Mutations in a nanobody against a sigma 54-interacting transcriptional regulator

The nanobody covers a largely hydrophobic surface of its target, a sigma 54-interacting transcriptional regulator from Gammaproteobacteria, where helices meet neighbouring strands and loops. All structures and binding outcomes here are computed rather than measured.

Target sequence: MPAQKVEKRAVVYGDPRTAELFQLATRVARSEATVMVTGPSGTGKEVLARYIHDHSSRAEQAFVAINCAAIPENMLEATLFGYEKGAFTGAVQGCPGKFEQAQGGTLLLDEITEMDLGLQAKLLRVLQEKEVERLGSRKMIPLDVRVIATSNRDLKKAVQDGLF

Starting nanobody: QVQLQESGGGLVQAGDSLRLSCAASGRTDSIIIMGWFRQAPGKEREFVAGINLYFGITHYADFVKGRFTISRDNVKNTVYLQMNSLKPEDTAVYYCAAITKTSPSGRKPEFDYWGQGTQVTVSS

Modelled complex:
């Protein structure tokens, strides 16, 4: 069987008020695993994400956040991955993406369910390969970025159907 | 390579439910997204639902939102489409499809692997 890159993953969900949840978050923070924080709106997912960062080996490094719902869908790719001058109409100068801005640190992808499926596929390839290519460039930029993602979606129903 | 095999299609009455299955085999560890498409006679193939296998995030076409649910079995490399409140307009061949991390297209994420399809017929 050929070697494969398997991205470590953790899903954190549960009652957001409990010490048990923060104890789990502390354990997850010590790893380099990509983290998915789920729960209903208003449950402090961003607070938990920052807690994970603050208790990780990257606590003194950048914590960069992007709200996938707050960026127009047609600009989200360019914001995440960056672009070179002329990559699209309106690209008057090059710009590093959020992945490059988070180099050495942590990138929070807030409300990741707002990201369309095609963009999610590109994101997963970036997470697997640990490198990014700006729009309009063929140069690969190596990444050392820990990712935390959040979702308002209820994963309990999906577990009964064979999901998480 | 990845192979996909659909099952669960059939003839049902309007208002009925049906559950489609898609079993993946071969290099299944390379699959990052699985989805369902459908094609009615004389029409273009259209997206129905998709699931991100890494984060478990789902997407649905506007016409099926609220009636269909995509899910997966983490152990069996199988994806399901639960179709409720079926309408005659849902009559089509349903295809399972996958995007892999080493897509042969190389330029953008595309569904490069397809099953042979399963017929769903909804009578009025």
């Amino acid at each position: 069987m050929p070697a494969q890159k398997v991205e470590k993953r953790a899903v954190v969900y549960g009652d957001p008020r409990t010490a048990e949840l923060f104890q789990l978050a502390t354990r997850v923070a010590r790893s380099e695993a990509t983290v998915m924080v789920t729960g209903p709106s208003g449950t402090g997912k961003e607070v938990l994400a920052r807690y994970i960062h603050d208790h990780s080996s990257r606590a003194e490094q950048a914590f960069v956040a992007i709200n996938c719902a707050a960026i127009p869908e047609n600009m989200l790719e360019a914001t995440l991955f960056g672009y070179e001058k002329g990559a699209f109409t309106g690209a008057v100068q090059g710009c590093p993406g959020k992945f490059e801005q988070a180099q050495g640190g942590t990138l929070l992808l807030d409300e990741i369910t707002e990201m369309d499926l095609g963009l999610q596929a590109k994101l997963l390839r970036v997470l697997q390969e640990k490198e990014v290519e700006r729009l309009g460039s063929r140069k690969m930029i190596p990444l050392d970025v820990r990712v935390i993602a959040t979702s308002n979606r209820d994963l309990k129903k999906a577990v009964q159907d064979g999901l998480f | 390579q990845v192979q996909l095999q659909e099952s669960g299609g059939g003839l049902v009455q309007a208002g009925d439910s049906l559950r489609l299955s898609c079993a993946a085999s071969g290099r299944t560890d390379s699959i990052i997204i699985m989805g369902w498409f459908r094609q009615a006679p004389g029409k273009e193939r259209e997206f129905v639902a998709g699931i991100n296998l890494y984060f478990g995030i789902t997407h649905y076409a506007d016409f099926v939102k609220g009636r269909f649910t995509i899910s997966r079995d983490n152990v069996k490399n199988t994806v399901y489409l639960q179709m409720n409140s079926l309408k005659p307009e849902d009559t089509a061949v349903y295809y399972c499809a996958a995007i892999t991390k080493t897509s042969p297209s190389g330029r953008k994420p595309e569904f490069d692997y397809w099953g042979q399809g399963t017929q769903v017929t909804v009578s009025s």

Each chain is numbered sequentially, without an antibody numbering scheme. All mutations are in the binder, and each trial is compared with the best design so far.

Trial 1 tests p.Asp29Asn, and predicted affinity is flat. Neither residue holds a steady target contact from this CDR1 position, which may be why removing the charge matters little. The starting design stays.

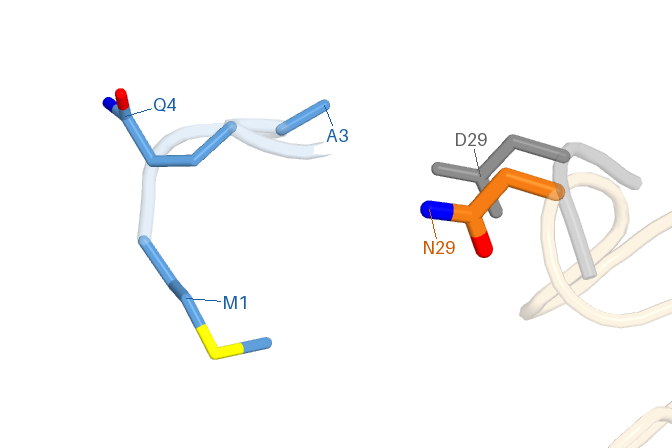
The p.Asp29Asn site with target Met1, Ala3 and Gln4, showing the old side chain in gray, the new one in orange and target residues in blue. In every panel, a dashed line is a polar contact in that particular model; the discussion ignores those that don't recur across predictions.

Following p.Lys101Leu + p.Lys108Ser in trial 2, predicted binding is enhanced. In CDR3, Lys101 hydrogen-bonds to target Gln128, whereas Leu101 rests against target Gln4, Lys5, Arg125 and Gln128 and forms a backbone hydrogen bond to Arg125. Lys108 has no steady partner, and Ser108 only grazes Arg125. Shedding positive charge near basic target residues may help, though neither mutation is tested alone. Both are carried forward.

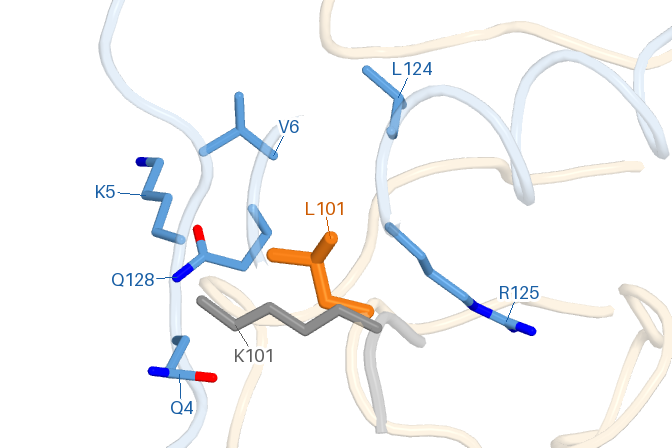
The p.Lys101Leu site with target Lys5, Arg125 and Gln128.

Binding after p.Gly56Ser in trial 3 is predicted to be stronger. Gly56 in CDR2 only skims target Arg153 and Leu163. Serine hydrogen-bonds to target Arg9 and the Leu163 backbone and lies against Leu163 and Phe164, suggesting that a small polar side chain fills unused space. Ser56 is kept.

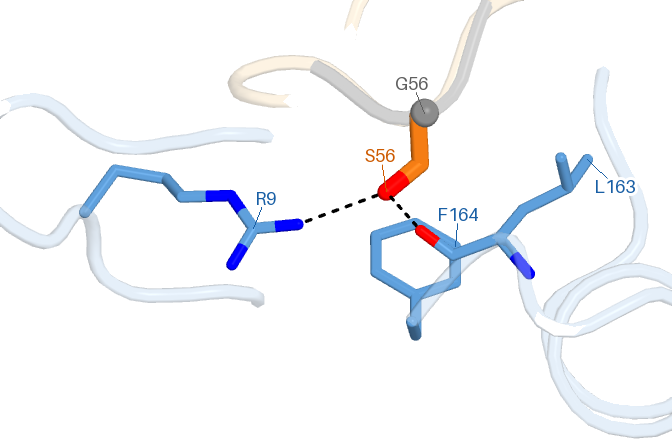
The p.Gly56Ser site with target Arg9, Leu163 and Phe164.

Engineered into the best design so far, p.Asp29Leu + p.Phe55Ile greatly loosens predicted binding in trial 4. Beforehand, Asp29 shares a backbone hydrogen bond with target Val6, and Phe55 in CDR2 occupies a hydrophobic pocket of target Met36, Ile112, Leu123, Leu124 and Ala149. The variant cannot be placed reliably, so its contacts are unknown. Isoleucine may underfill the pocket, but either mutation could be responsible. Both are dropped.

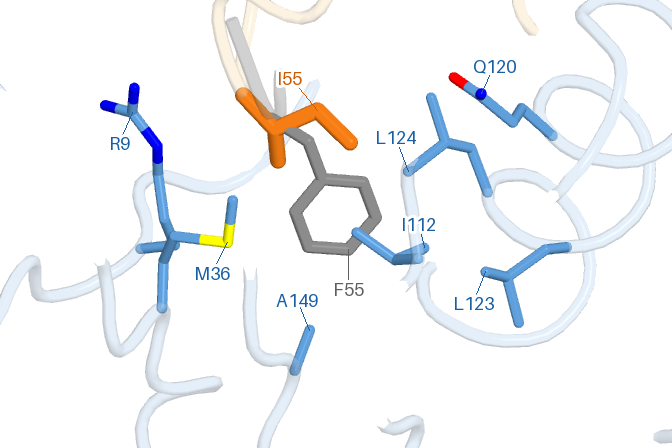
The p.Phe55Ile site, with the variant laid onto the earlier design's pose, near target Met36, Ile112 and Leu124.

Trial 5 tests p.Ile32Leu + p.Tyr54Ile + p.Pro109Gly, and predicted affinity falls sharply. Before mutation, Ile32 in CDR1 touches target Ala121 and Leu124, Tyr54 in CDR2 spans a patch including target Arg9, Thr34 and Leu124, and Pro109 in CDR3 meets target Ala121, Lys122 and Arg125. No trustworthy binding arrangement emerges, leaving the cause unresolved. None is kept.

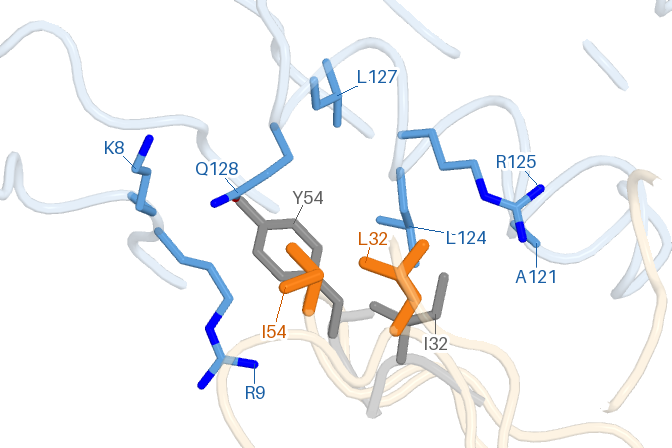
The p.Tyr54Ile and p.Ile32Leu sites with target Arg9, Ala121 and Leu124.

Following p.Ile32Leu + p.Phe55Trp + p.Thr102Asp in trial 6, predicted binding is enhanced. Trp55 retains the pocket contacts of phenylalanine and also reaches target Thr34 and Leu127, consistent with its larger ring filling more space. Leu32 keeps target Leu124 but loses Ala121. In CDR3, Thr102 brushes the target's N-terminus, while Asp102 brushes the oppositely charged target Arg125. The binder also shifts, bringing its Ile57 against target Leu155 and its framework Ser71 against target Ala158. The mutations are carried forward together.

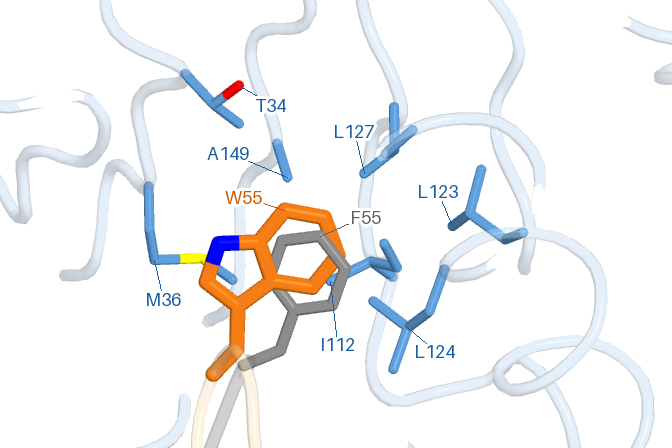
The p.Phe55Trp site with target Thr34, Met36, Ile112 and Leu127.

Binding after p.Tyr54Ile in trial 7 is predicted to be much weaker. Tyr54 lies against target Arg9, Thr34 and Leu124, hydrogen-bonding to Thr34 and, through its backbone, to Arg9. Isoleucine touches only target Val6 and Leu124. This partly polar patch appears to suit an aromatic ring bearing a hydroxyl, and Tyr54 stays.

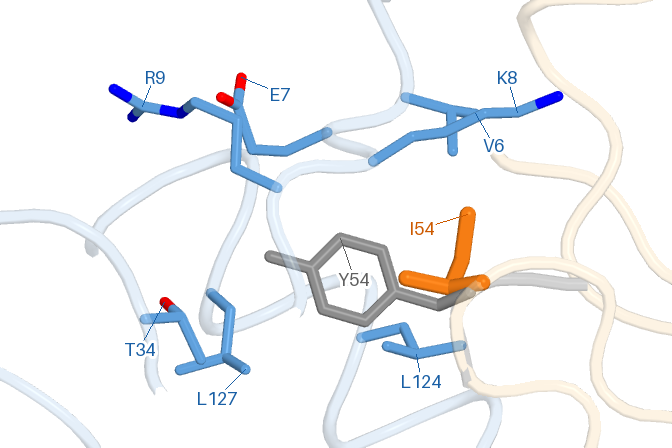
The p.Tyr54Ile site with target Val6, Arg9, Thr34 and Leu124.

Engineered into the best design so far, p.Ile33Leu + p.Ile51Leu + p.Asn52Ser greatly loosens predicted binding in trial 8. Leu33 in CDR1 keeps target Leu117 but loses Ala121, and position 51 in CDR2 gives up a faint contact with target Ala158. Ser52 lacks the hydrogen bond that Asn52 makes to target Gln120, perhaps because it is too short. The binder shifts, and its Thr58 loses a backbone hydrogen bond to target Arg153. The individual effects cannot be separated, and the set is dropped.

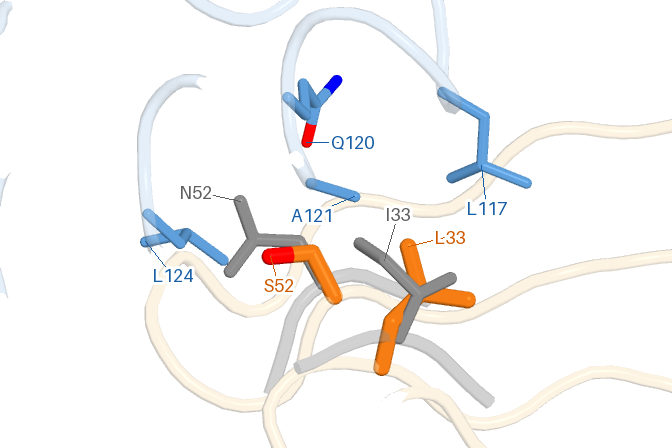
The p.Ile33Leu and p.Asn52Ser sites with target Leu117, Gln120 and Ala121.

Trial 9 tests p.Leu32Phe + p.Thr100Arg, and predicted affinity falls sharply. Phe32 keeps target Leu124 and adds Val6, while Arg100 in CDR3 loses threonine's light contact with target Arg125. The binder moves, and its contacts with target Leu155, Ala158 and Gln160 suffer. Added bulk or charge repulsion could contribute. Neither mutation is kept.

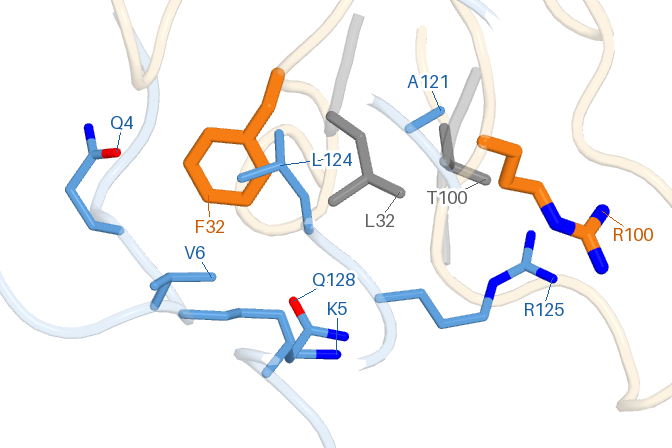
The p.Leu32Phe and p.Thr100Arg sites with target Val6, Leu124 and Arg125.

Following p.Tyr54Ile + p.Pro109Gly in trial 10, predicted binding is reduced. Ile54 again loses target Arg9 and Thr34, keeping only Leu124, and Gly109 merely skims target Ala121 and Lys122, where proline sits firmly. The contacts do not explain why the loss is smaller than with p.Tyr54Ile alone. The pair is dropped.

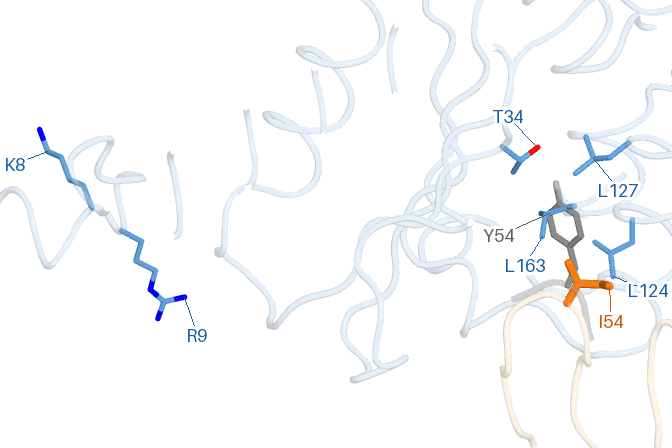
The p.Tyr54Ile site with target Arg9, Thr34 and Leu124.

Binding after p.Trp55Phe in trial 11 is predicted to be weaker. Phenylalanine keeps most pocket contacts but misses target Leu123, and framework Ser71 and Arg72 lose their hydrogen bonds to target Gln160. This isolated reversal supports a contribution from tryptophan in trial 6, plausibly through a closer fit. Trp55 stays.

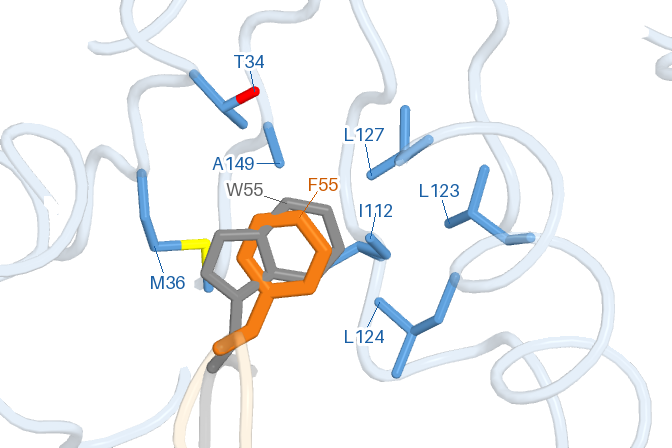
The p.Trp55Phe site with target Met36, Ile112, Leu123 and Leu124.

Engineered into the best design so far, p.Thr100Ile loosens predicted binding in trial 12. Threonine only grazes target Arg125, and isoleucine has no steady partner. The binder's Ser103 loses its backbone hydrogen bond to Arg125, so the effect may be indirect, through the shape of CDR3. Thr100 stays.

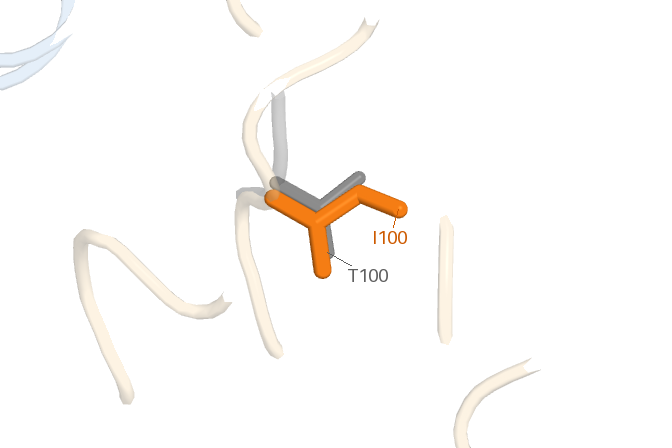
The p.Thr100Ile site, with no target residue close enough to be drawn.

Trial 13 tests p.Ser56Gly + p.Ile57Val + p.Arg107Lys, and predicted affinity falls sharply. The shorter Val57 in CDR2 keeps target Thr113, Gln120 and Leu155 but loses Ile112. Ser56 by now only brushes target Leu155, Ala158 and Val159, and glycine's contacts are similarly faint. Lys107 in CDR3 loses arginine's marginal contact with target Glu77. Poorer packing and a more flexible CDR2 may contribute, but no single cause is established. The set is dropped.

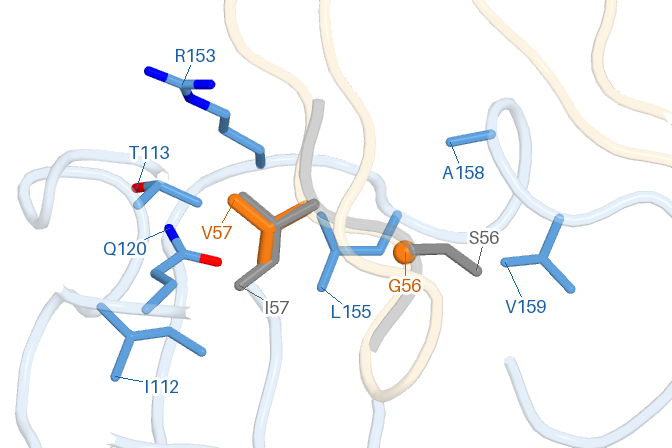
The p.Ile57Val and p.Ser56Gly sites with target Ile112, Thr113, Leu155 and Ala158.

Following p.Leu32Val in trial 14, predicted binding is essentially unaltered. Valine preserves the contact with target Leu124 and adds Ala3. The binder's Asp29 gains backbone hydrogen bonds to the target's N-terminus while its Leu101 loses one to target Arg125, and such changes may offset each other. Leu32 stays.

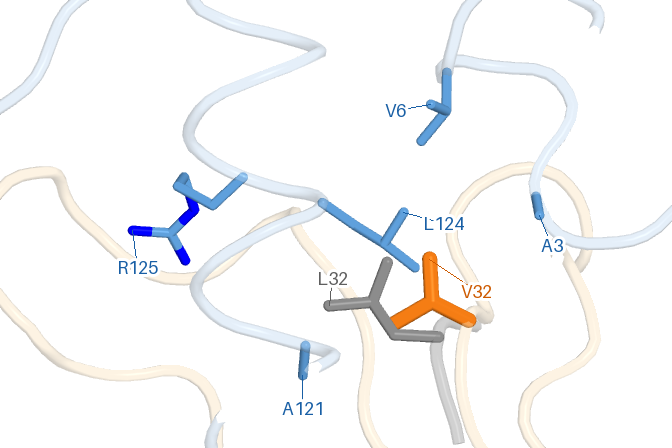
The p.Leu32Val site with target Ala3, Val6 and Leu124.

Binding after p.Ile33Val + p.Ser103Gly + p.Pro109Gly in trial 15 is predicted to be about the same. Val33 keeps target Leu117 but loses Ala121, Gly103 lacks serine's backbone hydrogen bond to target Arg125, and Gly109 only brushes target Gly118 and Lys122. These contacts appear dispensable in this combination, though the reason is unclear. None of the mutations is adopted.

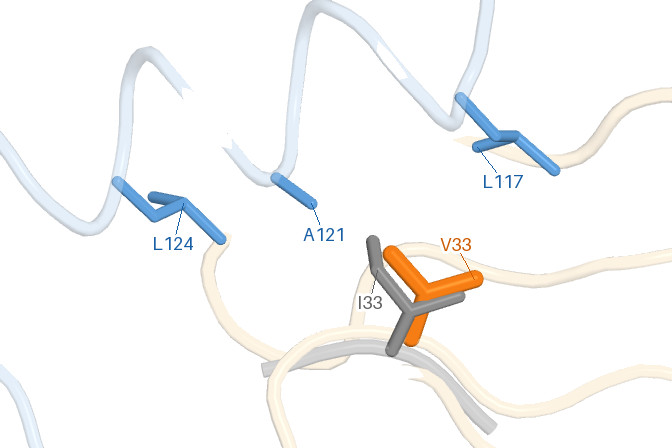
The p.Ile33Val site with target Leu117, Ala121 and Leu124.

The best design overall comes from trial 6 and carries p.Ile32Leu + p.Phe55Trp + p.Gly56Ser + p.Lys101Leu + p.Thr102Asp + p.Lys108Ser. It is predicted to bind far better than the starting nanobody, with a confidently modelled interface.

Final nanobody: QVQLQESGGGLVQAGDSLRLSCAASGRTDSILIMGWFRQAPGKEREFVAGINLYWSITHYADFVKGRFTISRDNVKNTVYLQMNSLKPEDTAVYYCAAITLDSPSGRSPEFDYWGQGTQVTVSS

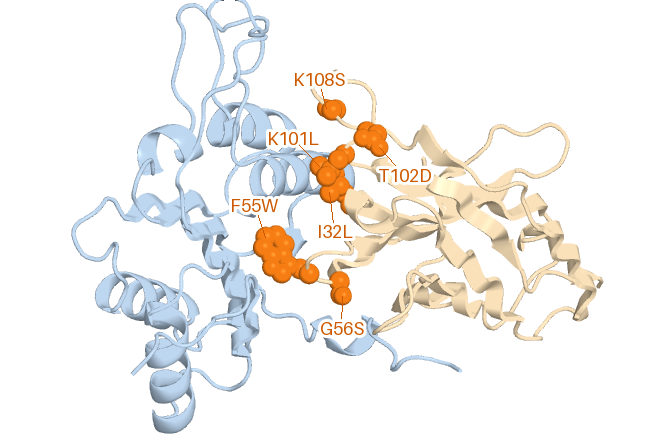
The whole final complex, with the target in pale blue, the binder in pale orange and side chains that differ from the start as orange spheres.

Against this target, the predictions favor an interface centred on CDR2. The clearest preferences are tryptophan at binder position 55, in the pocket around target Met36, Ile112 and Leu124, and tyrosine at 54, against target Arg9 and Thr34. Serine is favored over glycine at 56, although its contacts depend on the pose. Grouped mutations give more tentative support to Asn52 for hydrogen bonding to target Gln120, Ile57 for packing against target Ile112, and Leu101 beside target Arg125 and Gln128. Binder position 32 accepts leucine or valine against target Leu124, and the final model gains further contact where framework Ser71, Arg72 and Asn74 meet target residues 158 to 161.

The predictions disfavor isoleucine at binder position 54, a smaller side chain at 55 and isoleucine in place of Thr100. They also argue against combinations that shorten Asn52 or Ile57, or that pair Phe32 with Arg100.